# Fitting a nanobody to the strands of PHIKZ186

How do you grip a surface made mostly of β-strands? This site on PHIKZ186 mixes greasy valines and an isoleucine with glycines, hydroxyls, backbone groups and a charged glutamate. A binder has to cover the nonpolar parts while finding partners for the polar groups it buries.

The target: MSIETTKKFIETHNLNEKVSMSDAGVFEIPDGLFEEVVLQPAGVTAEQYAQVHEGAGQLAAAVSYVFAEKAAPYMKENESIAELGYSYNAGGATVSGIIDRSGALVTVVDTKYKSSAMTDVVESVASFFEDVNS

The starting nanobody: QVQLVESGGGSVQAGGSLRLSCAASGSGFRFLIMGWYRQAPGKQRELVAAINSGGGTNYADFVKGRFTISRDNAKNTVYLQMNSLKPEDTAVYYCKAYVSPEDRPGVFYSYWGQGTQVTVSS

In silico complex, binder last:
Amino acid sequence: MSIETTKKFIETHNLNEKVSMSDAGVFEIPDGLFEEVVLQPAGVTAEQYAQVHEGAGQLAAAVSYVFAEKAAPYMKENESIAELGYSYNAGGATVSGIIDRSGALVTVVDTKYKSSAMTDVVESVASFFEDVNS
Amino acid sequence: QVQLVESGGGSVQAGGSLRLSCAASGSGFRFLIMGWYRQAPGKQRELVAAINSGGGTNYADFVKGRFTISRDNAKNTVYLQMNSLKPEDTAVYYCKAYVSPEDRPGVFYSYWGQGTQVTVSS
């Protein structure tokens, strides 16, 4: 059920259009995404963001899901790439992740951004990679 | 290039503690994620803990608060404090770093250490 919450969040914020995989294999996340999606709707500054708990976790999960979804076809087209990663700033904290050709996703986030949504994403995204090595 | 050197492995009794260190060498790189994986005989390599440059962490469920990952950014060194060790923790522990060259942001490389043995006896 919580993966469907993540998918809805992706749609609500048009994340598939906002983030992309470049031809060079860089997962591009626009500056200010955290502010737009998390801080502005919550009405807080970056200094107050410690009070924004659910939105930060939801964005981290959503970015990881879209990353994995776009990484799979990139790795299929680029067989020499063993791993891909991403990183972005979330109010002075760093959110990052790395995925291999099997779809084993490791996300690295501050404790306050941890969520069950992220756990569900990590468990779900391997299915994108079923034919990457075929 | 980047080289990773693990230290601190060894033998300890169940309930004991060990501190693993991984020193990264190589100038001109940003160390985005550093962490520890382990591999027990007959099992696949599995994540233990990871930390990013901003201090964010990931711990495997089996850690259950017993291990703590930390890093010294000035030394490009990552540590794994392992407390309340169990025989099930017996494995080769590998350091891993995911890095980007400072002059080519957006290009990423992974490096592995050679591993250090941890043996926990009952």
């Amino acid at each position: 059920m919580s993966i469907e919450t993540t998918k809805k969040f992706i749609e609500t914020h048009n994340l598939n259009e906002k983030v992309s995989m470049s031809d060079a294999g860089v997962f591009e996340i626009p500056d200010g995404l955290f502010e737009e999606v998390v801080l502005q709707p919550a009405g807080v500054t970056a200094e107050q963001y410690a009070q924004v708990h659910e939105g930060a976790g939801q964005l981290a999960a959503a970015v990881s899901y879209v990353f994995a979804e776009k990484a799979a076809p990139y790795m299929k087209e680029n067989e020499s790439i063993a791993e891909l990663g991403y990183s972005y700033n979330a109010g002075g904290a760093t959110v990052s992740g790395i995925i291999d050709r099997s779809g084993a996703l490791v996300t690295v986030v501050d404790t306050k951004y941890k969520s069950s949504a992220m756990t569900d994403v990590v468990e779900s995204v391997a299915s994108f990679f079923e034919d990457v090595n075929s | 290039q980047v080289q990773l050197v693990e230290s601190g492995g060894g033998s300890v009794q169940a309930g004991g503690s060990l501190r693993l260190s991984c020193a990264a060498s190589g100038s001109g790189f940003r160390f985005l994620i550093m962490g520890w994986y382990r591999q027990a005989p007959g099992k696949q390599r599995e994540l233990v803990a990871a930390i990013n440059s901003g201090g964010g962490t990931n711990y495997a469920d089996f850690v259950k608060g017993r291990f703590t990952i930390s890093r010294d950014n000035a030394k490009n060194t990552v540590y794994l404090q392992m407390n309340s060790l169990k025989p099930e923790d017996t494995a080769v522990y590998y350091c891993k770093a995911y890095v980007s060259p400072e002059d080519r942001p957006g290009v990423f490389y992974s490096y592995w250490g050679q591993g250090t043995q941890v043996t926990v006896s009952s």

Every structure and binding effect here is computed, and none is measured. Numbering runs sequentially along each chain, with no antibody scheme. Each variant is compared with its parent, the best design so far, and only improvements are carried forward.

## CDR2 and its neighbouring loops

Would trading the parent for the S53N variant improve predicted binding?

Result: No, it's a lateral change. Serine or asparagine, this CDR2 residue only grazes target T94, so the amide probably has little to work with.

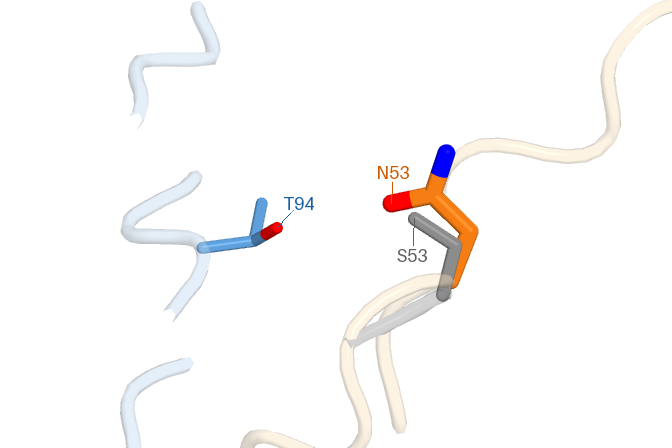
S53N beside target T94, with the old side chain gray, the new one orange and the target blue. Dashes in these pictures mark polar contacts in a single prediction; only those that persist from model to model count as bonds in the text.

Does T57R sacrifice predicted binding strength?

Result: No, strength is preserved. Binder T57 in CDR2 makes a backbone-to-backbone hydrogen bond with target V109, whereas arginine merely brushes target V108 and V109. The contacts don't explain why losing that bond costs nothing apparent.

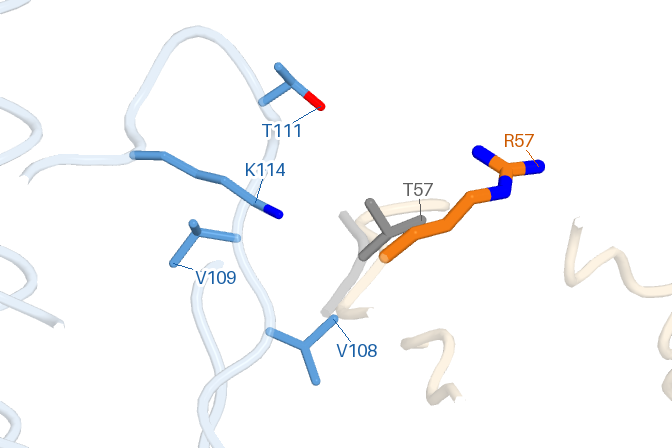
T57R with target V108, V109, T111 and K114.

Following G106S, how does modelled binding compare with the parent's?

Result: It is comparable. Serine in CDR3 rests against target V26, which glycine hardly reaches, but the added contact brings no clear benefit.

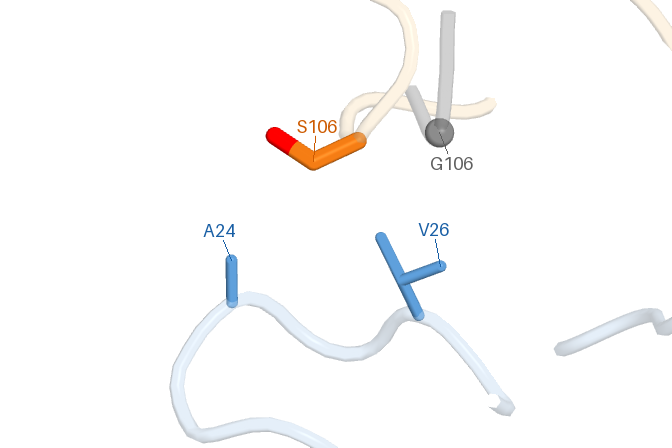
G106S with target A24 and V26.

Does I33Y/F108Q show enhanced predicted affinity?

Result: No, it is diminished. In the parent, I33 of CDR1 lies against target S96, G97, I98 and V108, while F108 of CDR3 skims target G85. The variant cannot be placed reliably. Tyrosine may be too bulky, or glutamine too polar, but the effects cannot be separated.

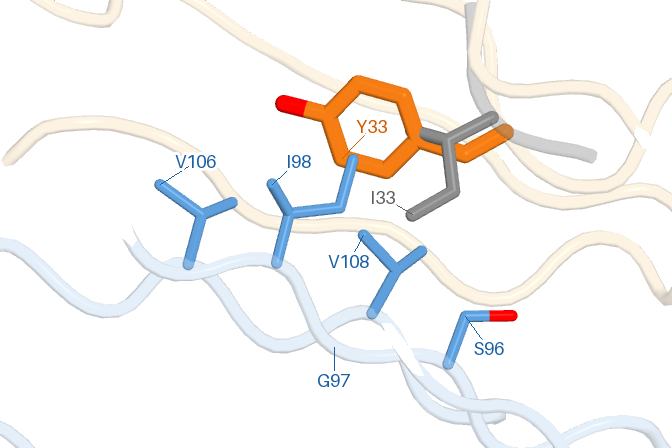
I33Y with target S96, G97, I98, V106 and V108.

Would adopting N52W/N58A improve predicted binding?

Result: No, it's a large setback. Binder N52 hydrogen-bonds to target S96 and the backbone of T94 and V108, and binder N58 to the backbone of target T107. The variant has no dependable pose. Asparagine's amide both donates and accepts hydrogen bonds, and losing two such groups plausibly unseats CDR2.

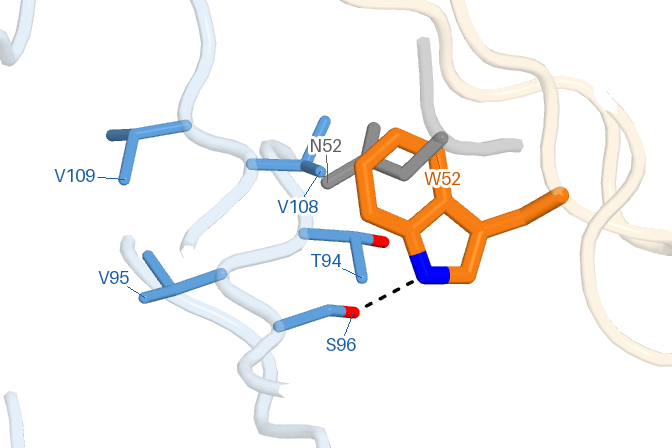
N52W with target T94, V95, S96, V108 and V109.

## In and around CDR3

Does R104G sacrifice predicted binding strength?

Result: No, strength improves, and this variant becomes the parent. Neither residue holds a steady target contact. Elsewhere, binder F108 gains packing against target Y86, while binder I33 loses it with target G97. Glycine's flexibility may let CDR3 settle differently.

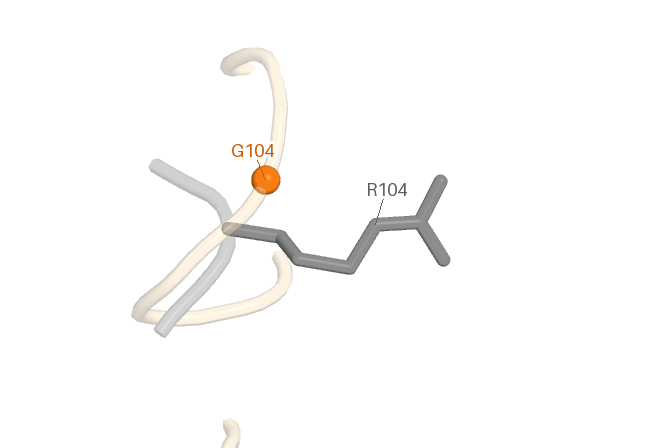
R104G, with no target residue close enough to draw.

Following T57S/S110L, how does the binder compare with its parent?

Result: It is predicted to bind worse. Binder S57 keeps threonine's backbone hydrogen bonds to target V109 and K114, but leucine cannot replace the bond from binder S110 to target E83. Binder F108 also shifts from target G85 and Y86 toward V26. The lost hydroxyl is a likely culprit, though neither swap is tested alone.

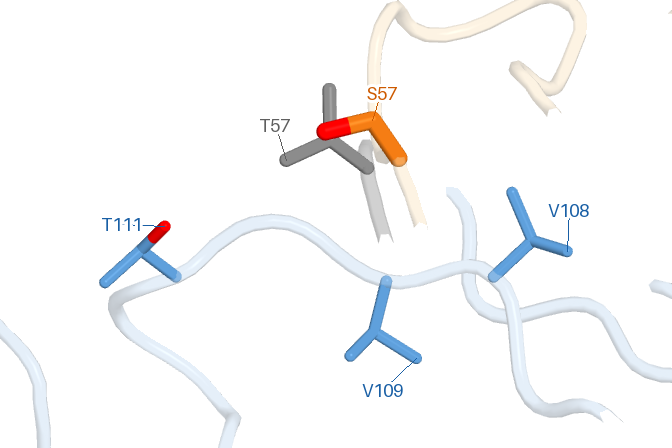
T57S with target V108, V109 and T111.

Does P101R show enhanced computed affinity?

Result: Yes, it is enhanced, and the swap joins R104G in the parent. Neither proline nor arginine touches the target consistently from this CDR3 position, so the contacts leave the gain unexplained.

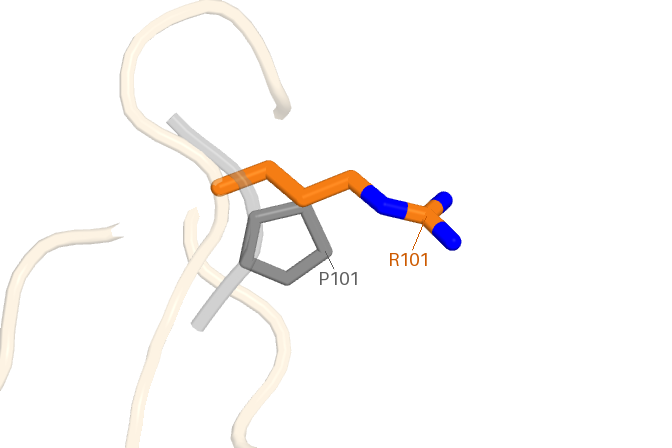
P101R, with no target residue near enough to show.

Would moving to L32N/F108W improve predicted binding?

Result: Yes, it's an improvement, and both swaps carry forward. Tryptophan keeps phenylalanine's packing against target G85 and Y86 and also reaches I98. A broad ring plausibly suits the open space above a glycine. In CDR1, N32 lightly touches target S87, where leucine has no stable contact. Either swap could contribute.

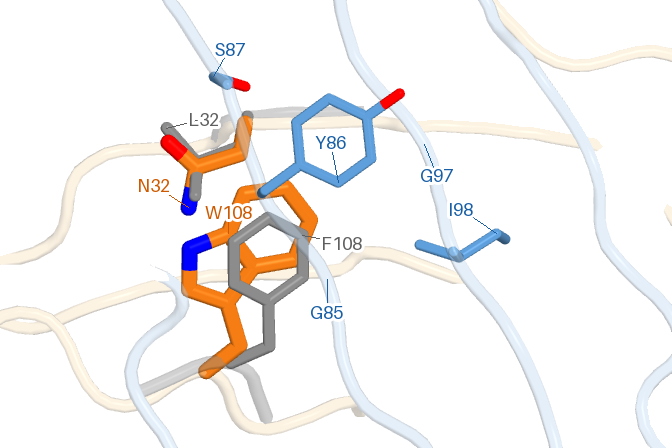
F108W and L32N with target G85, Y86, S87, G97 and I98.

## Across the strand face

Does N52Y sacrifice modelled binding strength?

Result: Yes, a great deal of it. The parent's asparagine nestles against target T94, S96 and V108, hydrogen-bonding to all three. With tyrosine, no convincing pose emerges. The ring probably cannot fit that space or reproduce those bonds.

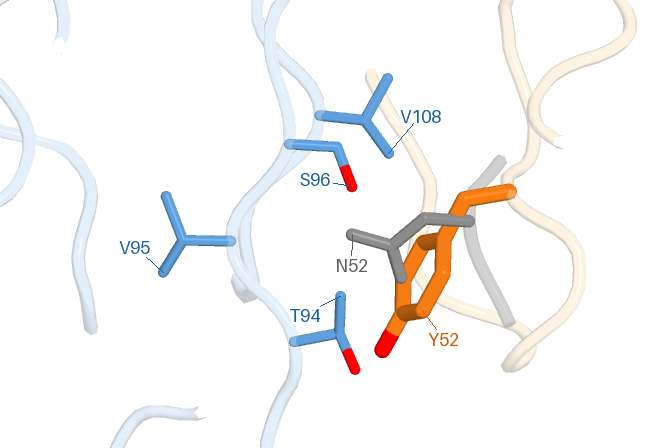
N52Y with target T94, V95, S96 and V108.

Following W108N, how does predicted binding compare with the parent's?

Result: It is far worse. Tryptophan covers target G85, Y86 and I98, while asparagine scarcely reaches G85. Binder Y98 also loses its hydrogen bond to target E83 and gains one to the backbone of target L84. This single swap suggests that a large nonpolar surface matters here.

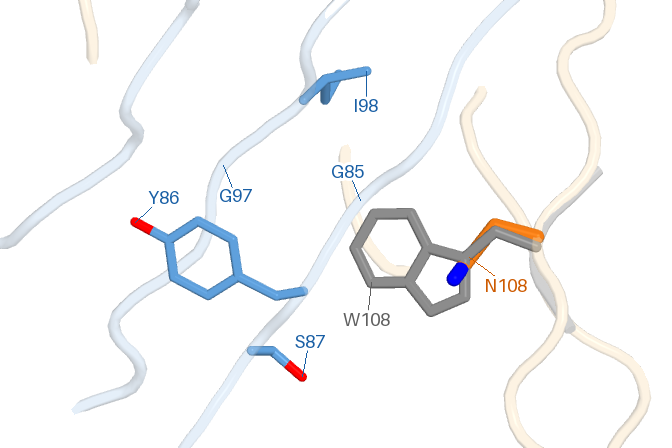
W108N with target G85, Y86, S87, G97 and I98.

Does I33L/S110D show enhanced predicted affinity?

Result: No, it is diminished. Leucine in CDR1 keeps contact with target V108 and trades target S96 for I98. Aspartate replaces serine's hydrogen bond to target E83 with a nearby negative charge. Repulsion is a reasonable explanation, although leucine may share the blame.

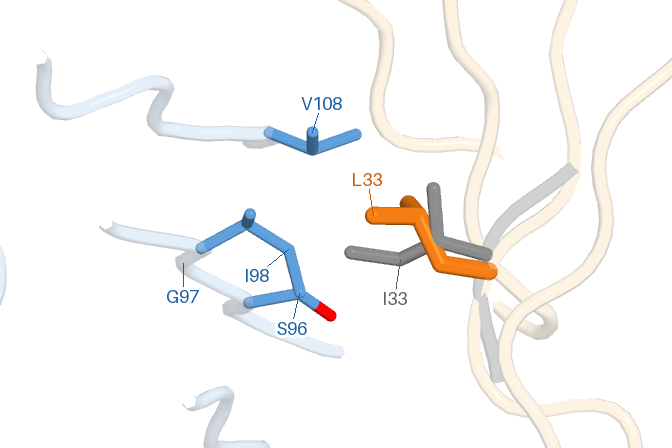
I33L with target S96, G97, I98 and V108.

Would replacing the parent with T57S/Y98A improve computed binding?

Result: No, it's a setback. Binder S57 again preserves the backbone bonds. Binder Y98 in CDR3 hydrogen-bonds to target E83 and presses against both it and target I98, whereas alanine only grazes that isoleucine. Losing tyrosine's ring and hydroxyl seems the likelier cause, but is not isolated.

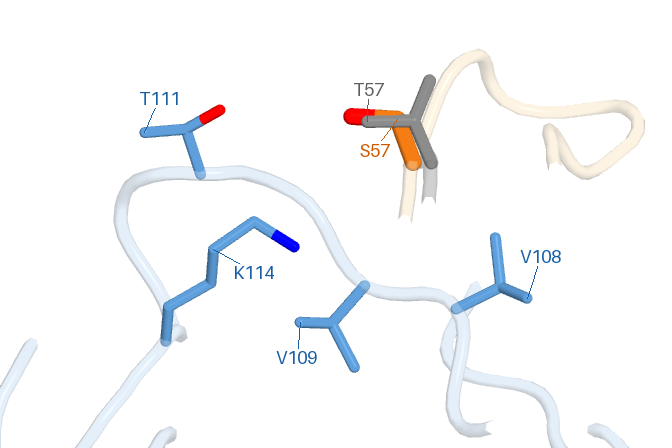
T57S with target V108, V109, T111 and K114.

Does N52D/S53G sacrifice predicted binding strength?

Result: Yes, severely. The parent's N52 bonds to target T94, S96 and V108, and its S53 just skims T94, but the variant has no trustworthy placement. Aspartate is about asparagine's size, yet it is charged and its side chain cannot donate hydrogen bonds. That may break the network, and glycine may also loosen CDR2.

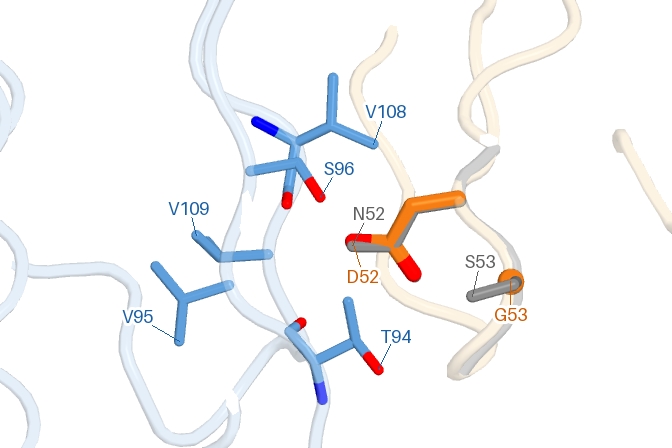
N52D/S53G laid onto the parent's pose, with target T94, V95, S96, V108 and V109.

## Beside target A24

Following V107I, how does the binder compare with its parent?

Result: It is expected to bind comparably, so the parent stays. Both CDR3 side chains sit against target A24, and the extra carbon finds no new partner. Binder Y98 loses its packing against target E83 without evident cost.

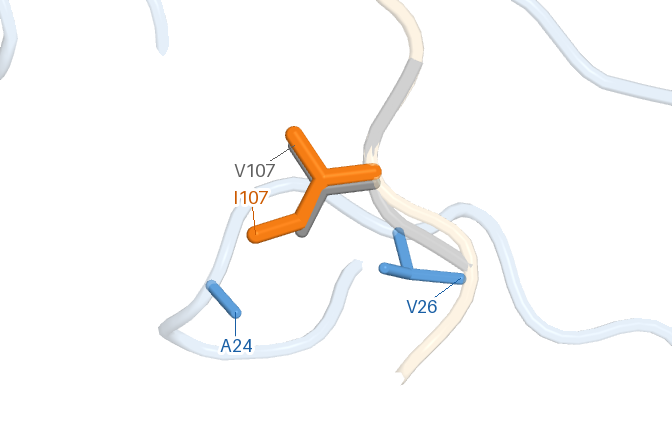
V107I with target A24 and V26.

## The whole interface

The best design carries L32N/P101R/R104G/F108W: QVQLVESGGGSVQAGGSLRLSCAASGSGFRFNIMGWYRQAPGKQRELVAAINSGGGTNYADFVKGRFTISRDNAKNTVYLQMNSLKPEDTAVYYCKAYVSREDGPGVWYSYWGQGTQVTVSS

It is predicted to bind far better than the start, with moderate confidence in the modelled interface.

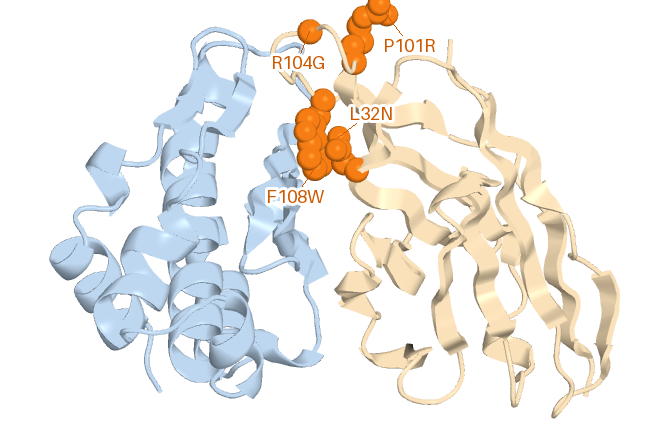
The final complex, with the target pale blue, the binder pale orange and side chains that differ from the start as orange spheres.

The predictions favor a compact, neutral amide at binder position 52, bonding to target T94, S96 and V108, and a broad aromatic at binder 108, covering target G85, Y86 and I98. They also favor binder G104 and R101, despite their lack of steady contacts, while the swaps tried at binder 53, 106 and 107 singly, and T57R, change little.

Paired swaps suggest, less firmly, keeping binder I33 for packing and N58 for backbone bonding. Target E83 appears best served by the hydroxyls of binder Y98 and S110, alongside a salt bridge from binder K96, which is never varied.

On the binder, the predictions argue against bulky rings at 52 and a small polar residue at 108 and, more tentatively, against acids at 52 or 110, leucine at 110 and alanine at 98.